The target is CheY, the chemotaxis protein, or a CheY-like receiver domain.

Target sequence: MGQSAELQGRRILVVEDDYLVAQSLCALLEEAGATIVGPFGWADEALKFVEAHRDAFDSAVLDVDLHGEKSYPIADWLAGRDVRFVFTTGYGADALDPGYLRYPRCEKPFDVRNLFVALTSS

Starting nanobody sequence: EVQLVESGGGLVQPGGSLTLSCAASGSIFLNMAMAWYRQAPGKKRELVAGISLNGKIHYMDSVKGRFTISRDNAKNSVYLQMNSLRAEDTAVYYCAAANWGERFFVYWGQGTLVTVSS

This is the structural model for those sequences.
Amino acid sequence: MGQSAELQGRRILVVEDDYLVAQSLCALLEEAGATIVGPFGWADEALKFVEAHRDAFDSAVLDVDLHGEKSYPIADWLAGRDVRFVFTTGYGADALDPGYLRYPRCEKPFDVRNLFVALTSS
Amino acid sequence: EVQLVESGGGLVQPGGSLTLSCAASGSIFLNMAMAWYRQAPGKKRELVAGISLNGKIHYMDSVKGRFTISRDNAKNSVYLQMNSLRAEDTAVYYCAAANWGERFFVYWGQGTLVTVSS
Repeated sequence: MGQSAELQGRRILVVEDDYLVAQSLCALLEEAGATIVGPFGWADEALKFVEAHRDAFDSAVLDVDLHGEKSYPIADWLAGRDVRFVFTTGYGADALDPGYLRYPRCEKPFDVRNLFVALTSS
Repeated sequence: EVQLVESGGGLVQPGGSLTLSCAASGSIFLNMAMAWYRQAPGKKRELVAGISLNGKIHYMDSVKGRFTISRDNAKNSVYLQMNSLRAEDTAVYYCAAANWGERFFVYWGQGTLVTVSS
């Protein structure tokens, strides 16, 4: 079994401020067949991008903290347009504010299968 | 399980040089990106330099031209050559690696202290 096609044809926005996590997450998603949009490490750059290129992606993976800022404005934008996304959090240290607990999330370290389910299920 | 072992830290004068080494050992390593981070007292941990699976390199601006990251894939090792050291480079330096197969993991070493002082 030389291929994974679980995310074939998906165009996934990645917003993650940590270099190692961003590089590795993008590689993981690409191995599963996805095309990566980004990665973006800063909230303001990601927000400007999604506002200008709303059709470039069909789902997203969002880090909760981006250099000390929450990614909530991006999450709000995506939710307002019914774009599926999943939060990723650090090693148990990042708490989501109560109004964002309704969204899917994966805590690092995470099961890769759970991430794929979050990206592909409603 | 992956273990990361750093070495090469120590006390050095301003303008001096050090080479940090990080060897990954333990379980099978597949598709690992590796990086050096540092944390000075009272500050957040920050990326110093990273090297991707395909060898693409990234440095923070303040170390460009002074530090060089390199990787030996056969030994699952990464190195950080630090030249022209300054007092602001004083920090605990951490090696980190990401592995992804069934689970997405980021592994961290215990850190090695670099002190730049006269």

All structures and outcomes here are computed predictions, and none has been checked by experiment.

## Mutant 1: S52→N/F104→L

In the starting nanobody, S52 of CDR2 only grazes target Y19 and Q23. F104, in CDR3, lies against target V21, S24, L25 and F110, and its backbone hydrogen-bonds to that of F110.

Predicted affinity is higher, and this mutant becomes the parent. N52 hydrogen-bonds to target Q23, while L104 keeps the backbone bond and trades target V21 for L28. Binder A35 and I51 also engage target Y19, and binder R103 settles onto target F110. The longer polar reach of asparagine or the fit of leucine against the helix could be responsible; the pair cannot tell us which.

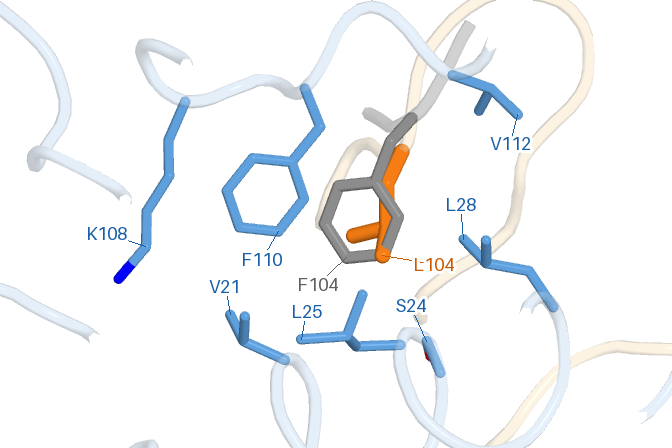
F104→L among target V21, S24, L25, L28 and F110, with the old side chain gray, the new one orange and target residues blue. Each close-up shows one of several predicted models, with close polar atoms joined by dashes; the discussion ignores those that don't recur across predictions.

## Mutant 2: A96→G/L104→V

Both changes are in CDR3, where A96 brushes target L20 and L104 contacts target S24, L25, L28 and F110.

The mutant has lower predicted affinity than the parent. V104 holds on to target F110, backbone bond included, but loses all three helix residues, and G96 remains marginal. Valine, one carbon shorter, probably cannot span the gap between the target's loop and helix.

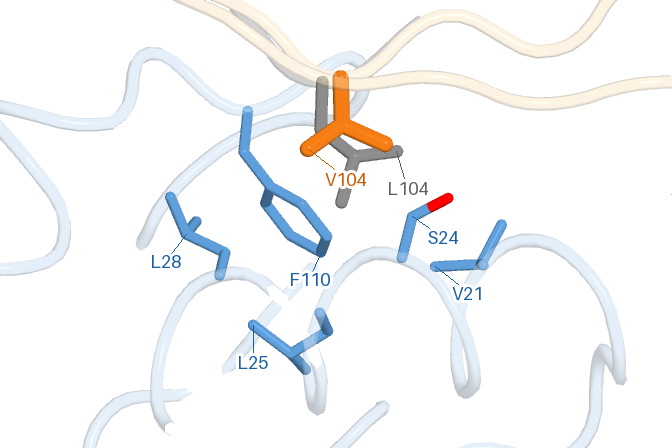
L104→V beside target S24, L25, L28 and F110.

## Mutant 3: L53→I/E102→I

L53 in CDR2 just reaches target A27, and E102 in CDR3 pairs backbone to backbone with target V112.

Predicted affinity comes out much lower. Each isoleucine reproduces the old contact, though binder R103 comes off target F110. A β-branched neighbor may disturb that arginine, but the contacts hardly explain so large a drop.

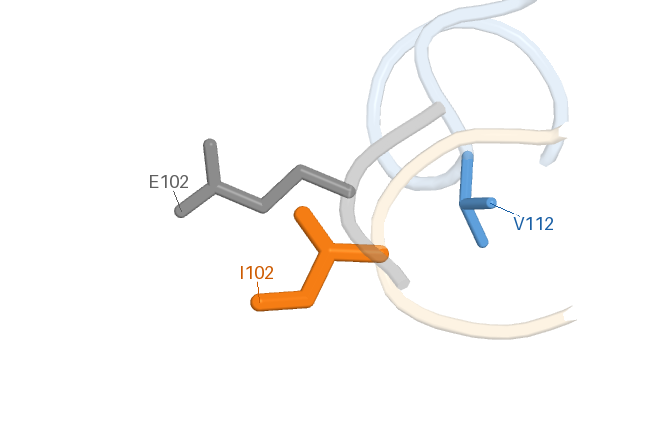
E102→I next to target V112.

## Mutant 4: M34→T/L104→V

M34 in CDR1 sits at the fringe of target Y19 and L20, while L104 bridges the target helix and F110.

Here predicted affinity is far lower. T34 only skims target L20. V104 touches target S24 and F110 but loses L25, L28 and the backbone bond, and binder R103 leaves F110 too. This is a steeper fall than with the same valine in mutant 2, so threonine may add a cost, perhaps because position 34 normally points into the nanobody core.

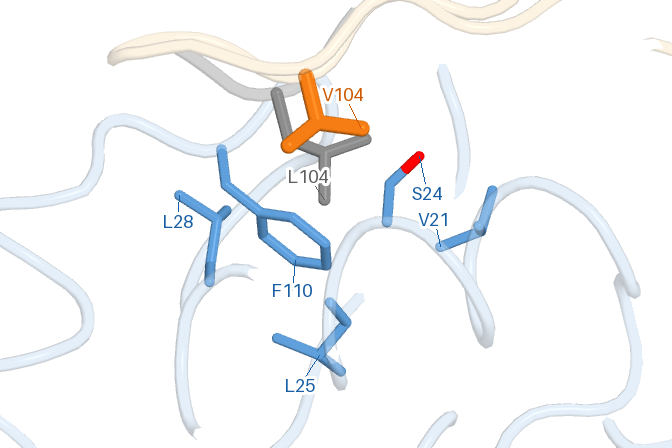
L104→V with target V21, S24, L25, L28 and F110.

## Mutant 5: I51→L/K56→P

In CDR2, the backbone of I51 hydrogen-bonds to target Y19, which K56 scarcely contacts.

The pair gives lower predicted affinity. L51 and P56 both merely graze the tyrosine, so the hydrogen bond is gone, as is the packing of binder R103 against target F110. Either change could have shifted the CDR2 backbone, and proline, with its restricted geometry, is a plausible suspect.

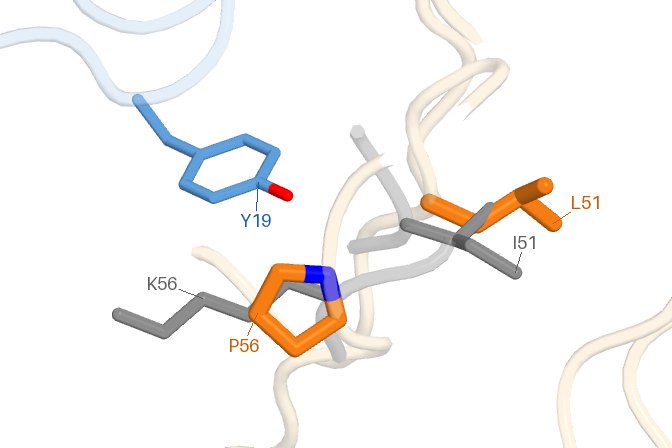
I51→L/K56→P near target Y19.

## Mutant 6: G50→L/R103→K

G50 in CDR2 makes glancing contact with target Y19. R103 in CDR3 rests on target F110 and D111 and hydrogen-bonds to the backbone of P109.

Predicted affinity is much lower. L50 reaches target L20 and Q23, and binder W100 picks up target E31. However, binder A35 and I51 lose target Y19, and N52 loses its bond to target Q23. K103 retains only target F110. Leucine seems to crowd the tyrosine's space, while lysine lacks the broad guanidinium group that may secure the target loop.

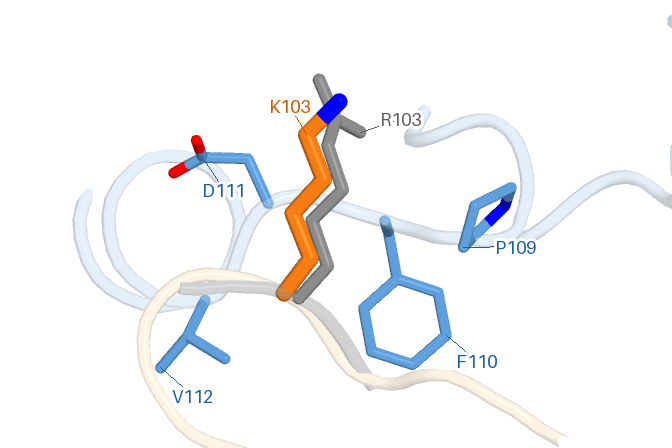
R103→K alongside target P109, F110, D111 and V112.

## Mutant 7: A96→V/R103→S

A96 is barely within reach of target L20, whereas R103 engages target P109, F110 and D111.

With these changes predicted affinity is far lower, and the complex cannot be modelled reliably, so there are no new contacts to read. Serine is presumably too short to do arginine's job, though the added bulk at 96 may also matter.

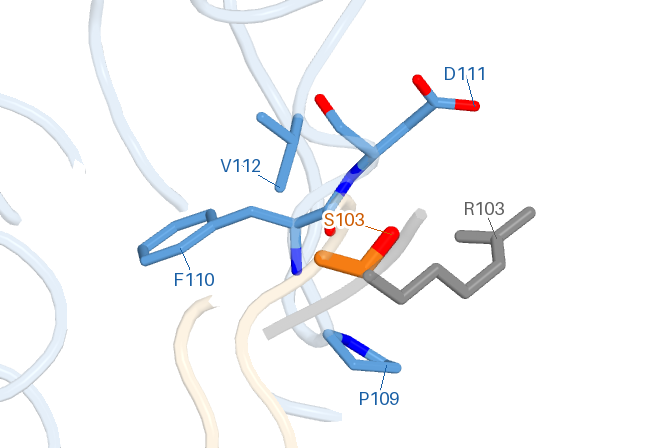
R103→S laid onto the parent's pose, with target P109, F110, D111 and V112.

## Mutant 8: A35→L/N52→V

A35 in CDR1 nestles against target Y19 and L20, and N52 hydrogen-bonds to target Q23.

The result is much lower predicted affinity, with no trustworthy placement of the nanobody. Leucine probably overfills a space that alanine fits, and valine's side chain cannot hydrogen-bond. Either might suffice.

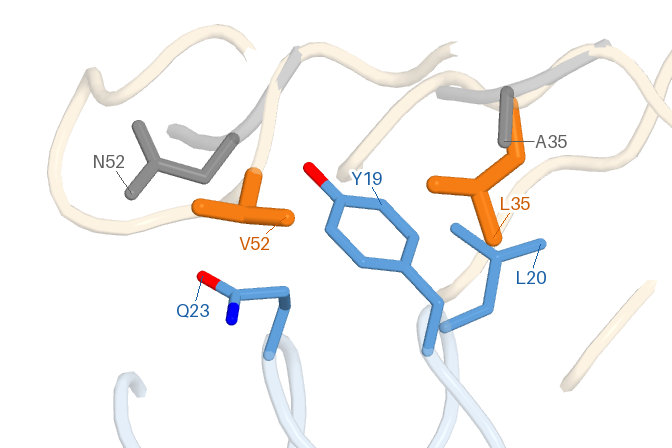
A35→L/N52→V superimposed on the parent's pose, near target Y19, L20 and Q23.

## Mutant 9: I51→R/E102→L

Both old residues interact through their backbones, I51 with target Y19 and E102 with target V112.

Predicted affinity is lower than the parent's. R51 and L102 preserve both hydrogen bonds, and the one loss is binder R103's packing against target F110. The cost may be indirect, arising from how these side chains support their loops.

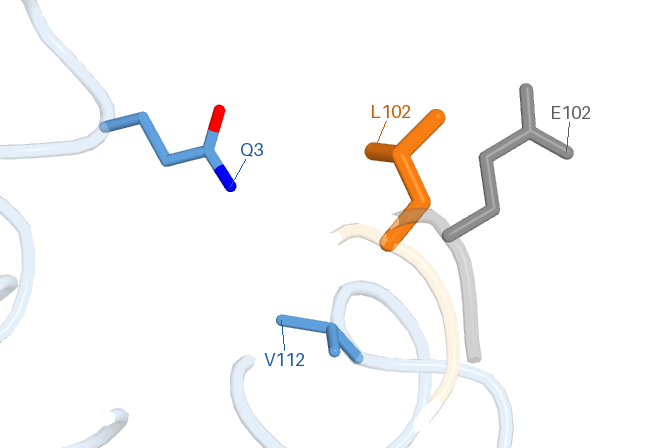
E102→L with target Q3 and V112.

## Mutant 10: A33→P/M34→L

These CDR1 neighbors touch the target only lightly, A33 at L20, Q23 and S24, and M34 at Y19 and L20.

Together the changes give higher predicted affinity, and both join N52 and L104 in the new parent. P33 sits against target L20, while L34 stays peripheral. Binder W100 gains target E31, although N52 gives up its hydrogen bond to target Q23 and A98 its contact with target L20. Proline may stiffen CDR1 while offering a nonpolar ring to the target leucine, but its effect cannot be separated from that of L34.

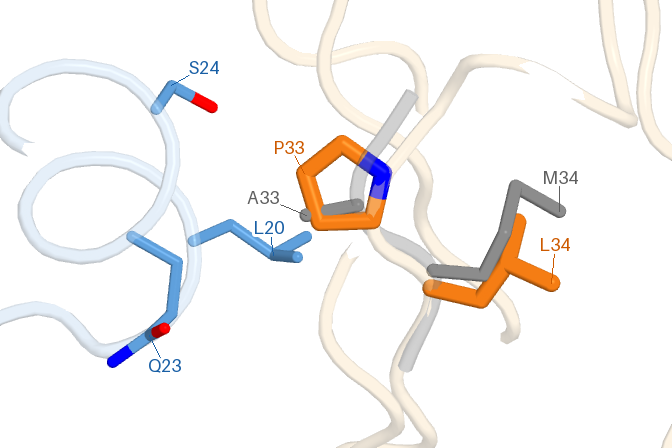
A33→P/M34→L facing target L20, Q23 and S24.

## Mutant 11: P33→I/W100→L

P33 contacts target L20. W100 in CDR3 lies along target S24, A27, L28 and E31, hydrogen-bonding to the glutamate.

Against the new parent, predicted affinity is lower. I33 adds target Q23 and S24, and binder A98 regains target L20, but L100 reaches only target S24 and L28. Binder N52 loses target Y19 and Q23, and R103 slips off target F110. Leucine has neither the indole's breadth nor its NH donor, which may outweigh the added contacts.

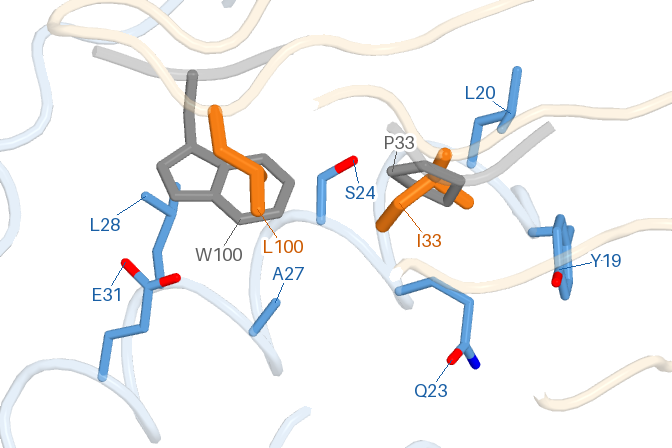
P33→I/W100→L along target L20, Q23, S24, A27, L28 and E31.

## Mutant 12: L104→P/F105→Y

L104 supplies helix packing and the backbone bond to target F110, and its CDR3 neighbor F105 leans on target P109.

This mutant's predicted affinity is lower. P104 touches target L28, F110 and V112 without the backbone bond, and Y105 finds no lasting contact. Binder R103 swaps its hold on target P109 and F110 for a salt bridge to D111. Binder W100 loses its bond to target E31, while A98 regains target L20. Proline has no amide hydrogen, which probably undoes the pairing between the two loops.

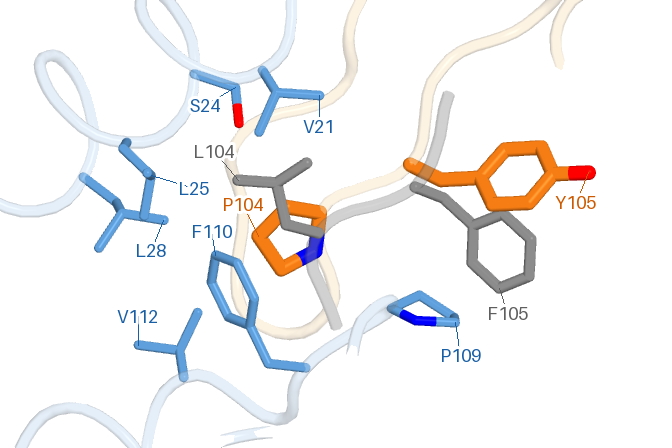
L104→P/F105→Y amid target L25, L28, P109, F110 and V112.

## Mutant 13: W100→K/R103→V

W100 covers the target helix from S24 to E31, and R103 holds the target loop from P109 to D111.

Predicted affinity is far lower, and no dependable binding mode emerges. Lysine might in principle pair with target E31, but it cannot supply a flat aromatic face, and valine has no polar tip. CDR3 has likely lost its grip on both surfaces.

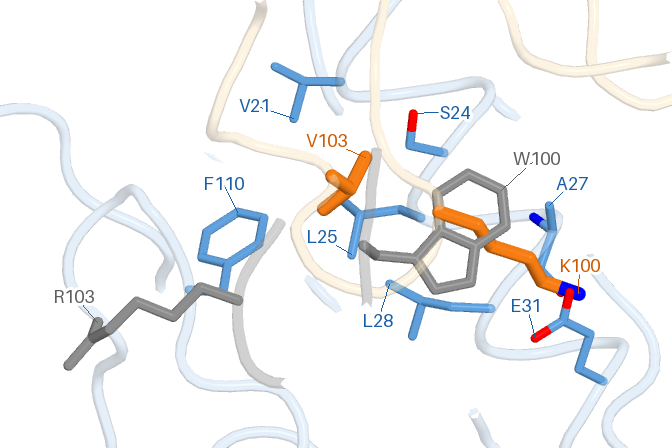
W100→K/R103→V placed on the parent's pose, with target S24, A27, L28, E31 and F110.

## Mutant 14: G50→W/R103→M

G50 lies at the edge of target Y19, and R103 contacts target P109, F110 and D111.

Much lower predicted affinity follows, with a structure too uncertain to interpret. Methionine has much of arginine's length but none of its side-chain donors, and tryptophan at 50 would be expected to crowd the target tyrosine.

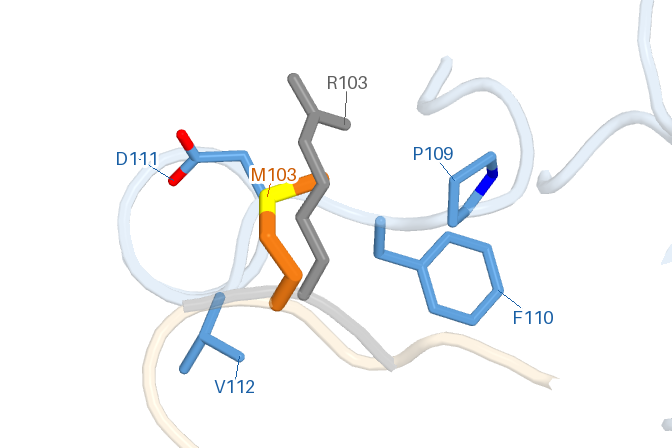
R103→M by target P109, F110, D111 and V112.

## Mutant 15: G50→W/N52→L

Both changes fall in CDR2. G50 skims target Y19, while N52 in this parent bonds to that tyrosine through its backbone and rests against target Q23.

Predicted affinity is again much lower, without a reliable model of the complex. R103 is retained here, so CDR2 changes alone can do this. All three mutants with bulk at 50 fare badly, which suggests a steric limit, although each carries a second change.

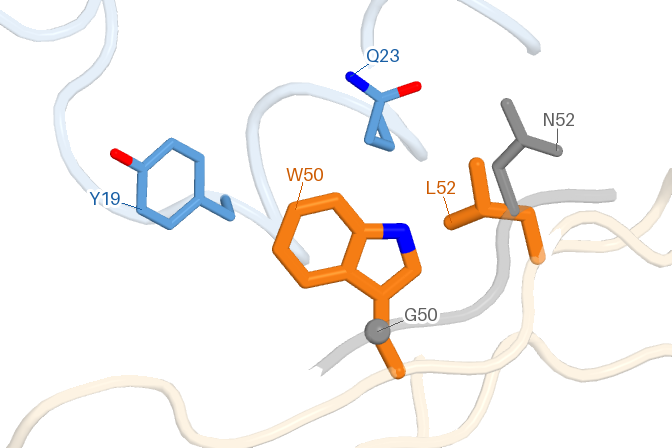
G50→W/N52→L near target Y19 and Q23.

## Mutant 16: H58→Y/W100→N

H58 in CDR2 has only a faint contact with target Y19, whereas W100 spans target S24, A27, L28 and E31.

The combination leaves predicted affinity far lower. Y58 does settle against target Y19, and binder A98 against target L20, but N100 keeps only target L28, and R103 comes away from target F110. The small amide leaves most of the tryptophan's patch uncovered, which is the likelier cause.

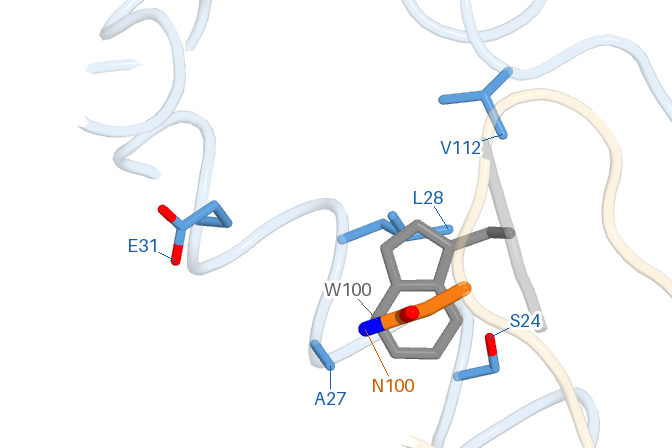
W100→N over target S24, A27, L28 and E31.

## Mutant 17: A96→V/E102→R

A96 brushes target L20, and E102 shares a backbone hydrogen bond with target V112.

Predicted affinity turns out much lower. Locally the changes look attractive: V96 meets target L20, and R102 keeps the backbone bond and adds a salt bridge to target D111. Yet binder P33 loses target L20, and A35 and I51 lose target Y19. Valine may be prying that end of the helix away, consistent with mutant 7, though neither mutant tests it alone.

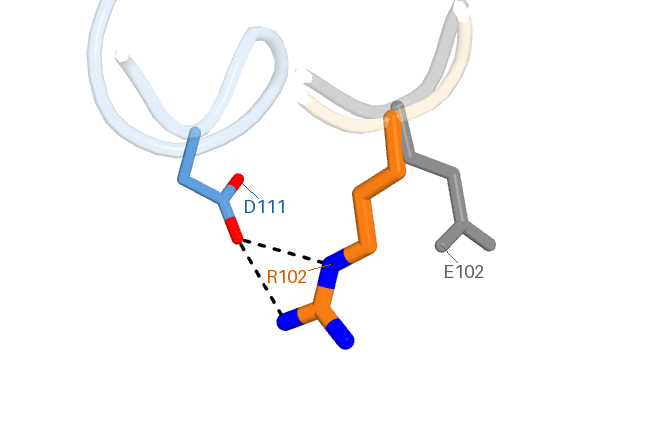
E102→R next to target D111.

## Mutant 18: P33→T/A35→L

In CDR1, P33 rests on target L20, and A35 on target Y19 and L20.

Predicted affinity is far lower, and the nanobody has no well-defined position on the target. Mutant 8 shared L35 and behaved the same way, which points to a lack of room at 35. Losing the proline may contribute.

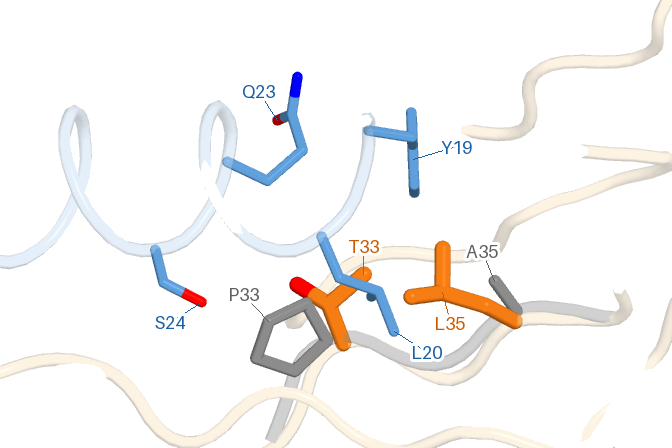
P33→T/A35→L overlaid on the parent's pose, with target Y19, L20, Q23 and S24.

## The final design

The best design is mutant 10, carrying A33→P/M34→L/S52→N/F104→L. Its predicted affinity is much higher than that of the starting nanobody, and its interface is modelled with confidence.

Final sequence: EVQLVESGGGLVQPGGSLTLSCAASGSIFLNMPLAWYRQAPGKKRELVAGINLNGKIHYMDSVKGRFTISRDNAKNSVYLQMNSLRAEDTAVYYCAAANWGERLFVYWGQGTLVTVSS

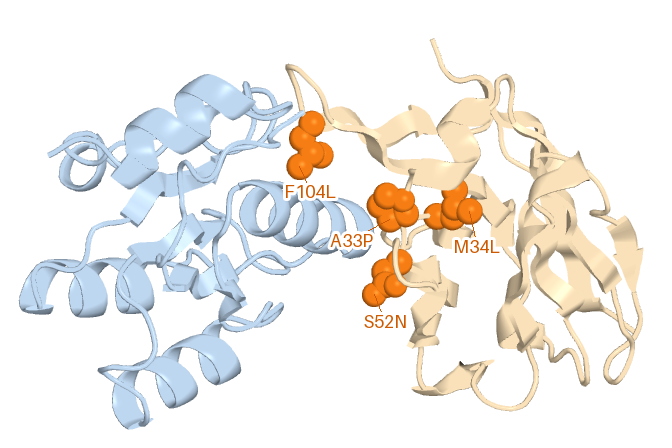
The final complex, with the target pale blue, the binder pale orange and side chains that differ from the start as orange spheres.

## What this target wants

Because every change came paired with another, preferences at single positions are inferences. Around target Y19 and L20, the predictions favor a close cradle lined with small binder residues: glycine at 50, alanine at 35 and 96, and proline at 33 with leucine beside it. Framework Y37 hydrogen-bonds to target D18 and the backbone of L20, binder L47 and V106 add nonpolar packing, and the backbones of I51 and N52 bond to target Y19.

Farther along the helix, they favor a broad aromatic with a hydrogen-bond donor at binder position 100, where tryptophan reaches from target S24 to E31. At 104 they favor leucine, long enough to link target L25 and L28 with F110. The target's P109–V112 loop is best held by backbone bonds from binder E102 and L104, with arginine at 103 and phenylalanine at 105.

The predictions argue against bulk at 35, 50 or 96, smaller replacements for W100 or R103, and valine or proline at 104. They also disfavor gaining a salt bridge or extra packing at the expense of the existing hold on target Y19 or F110.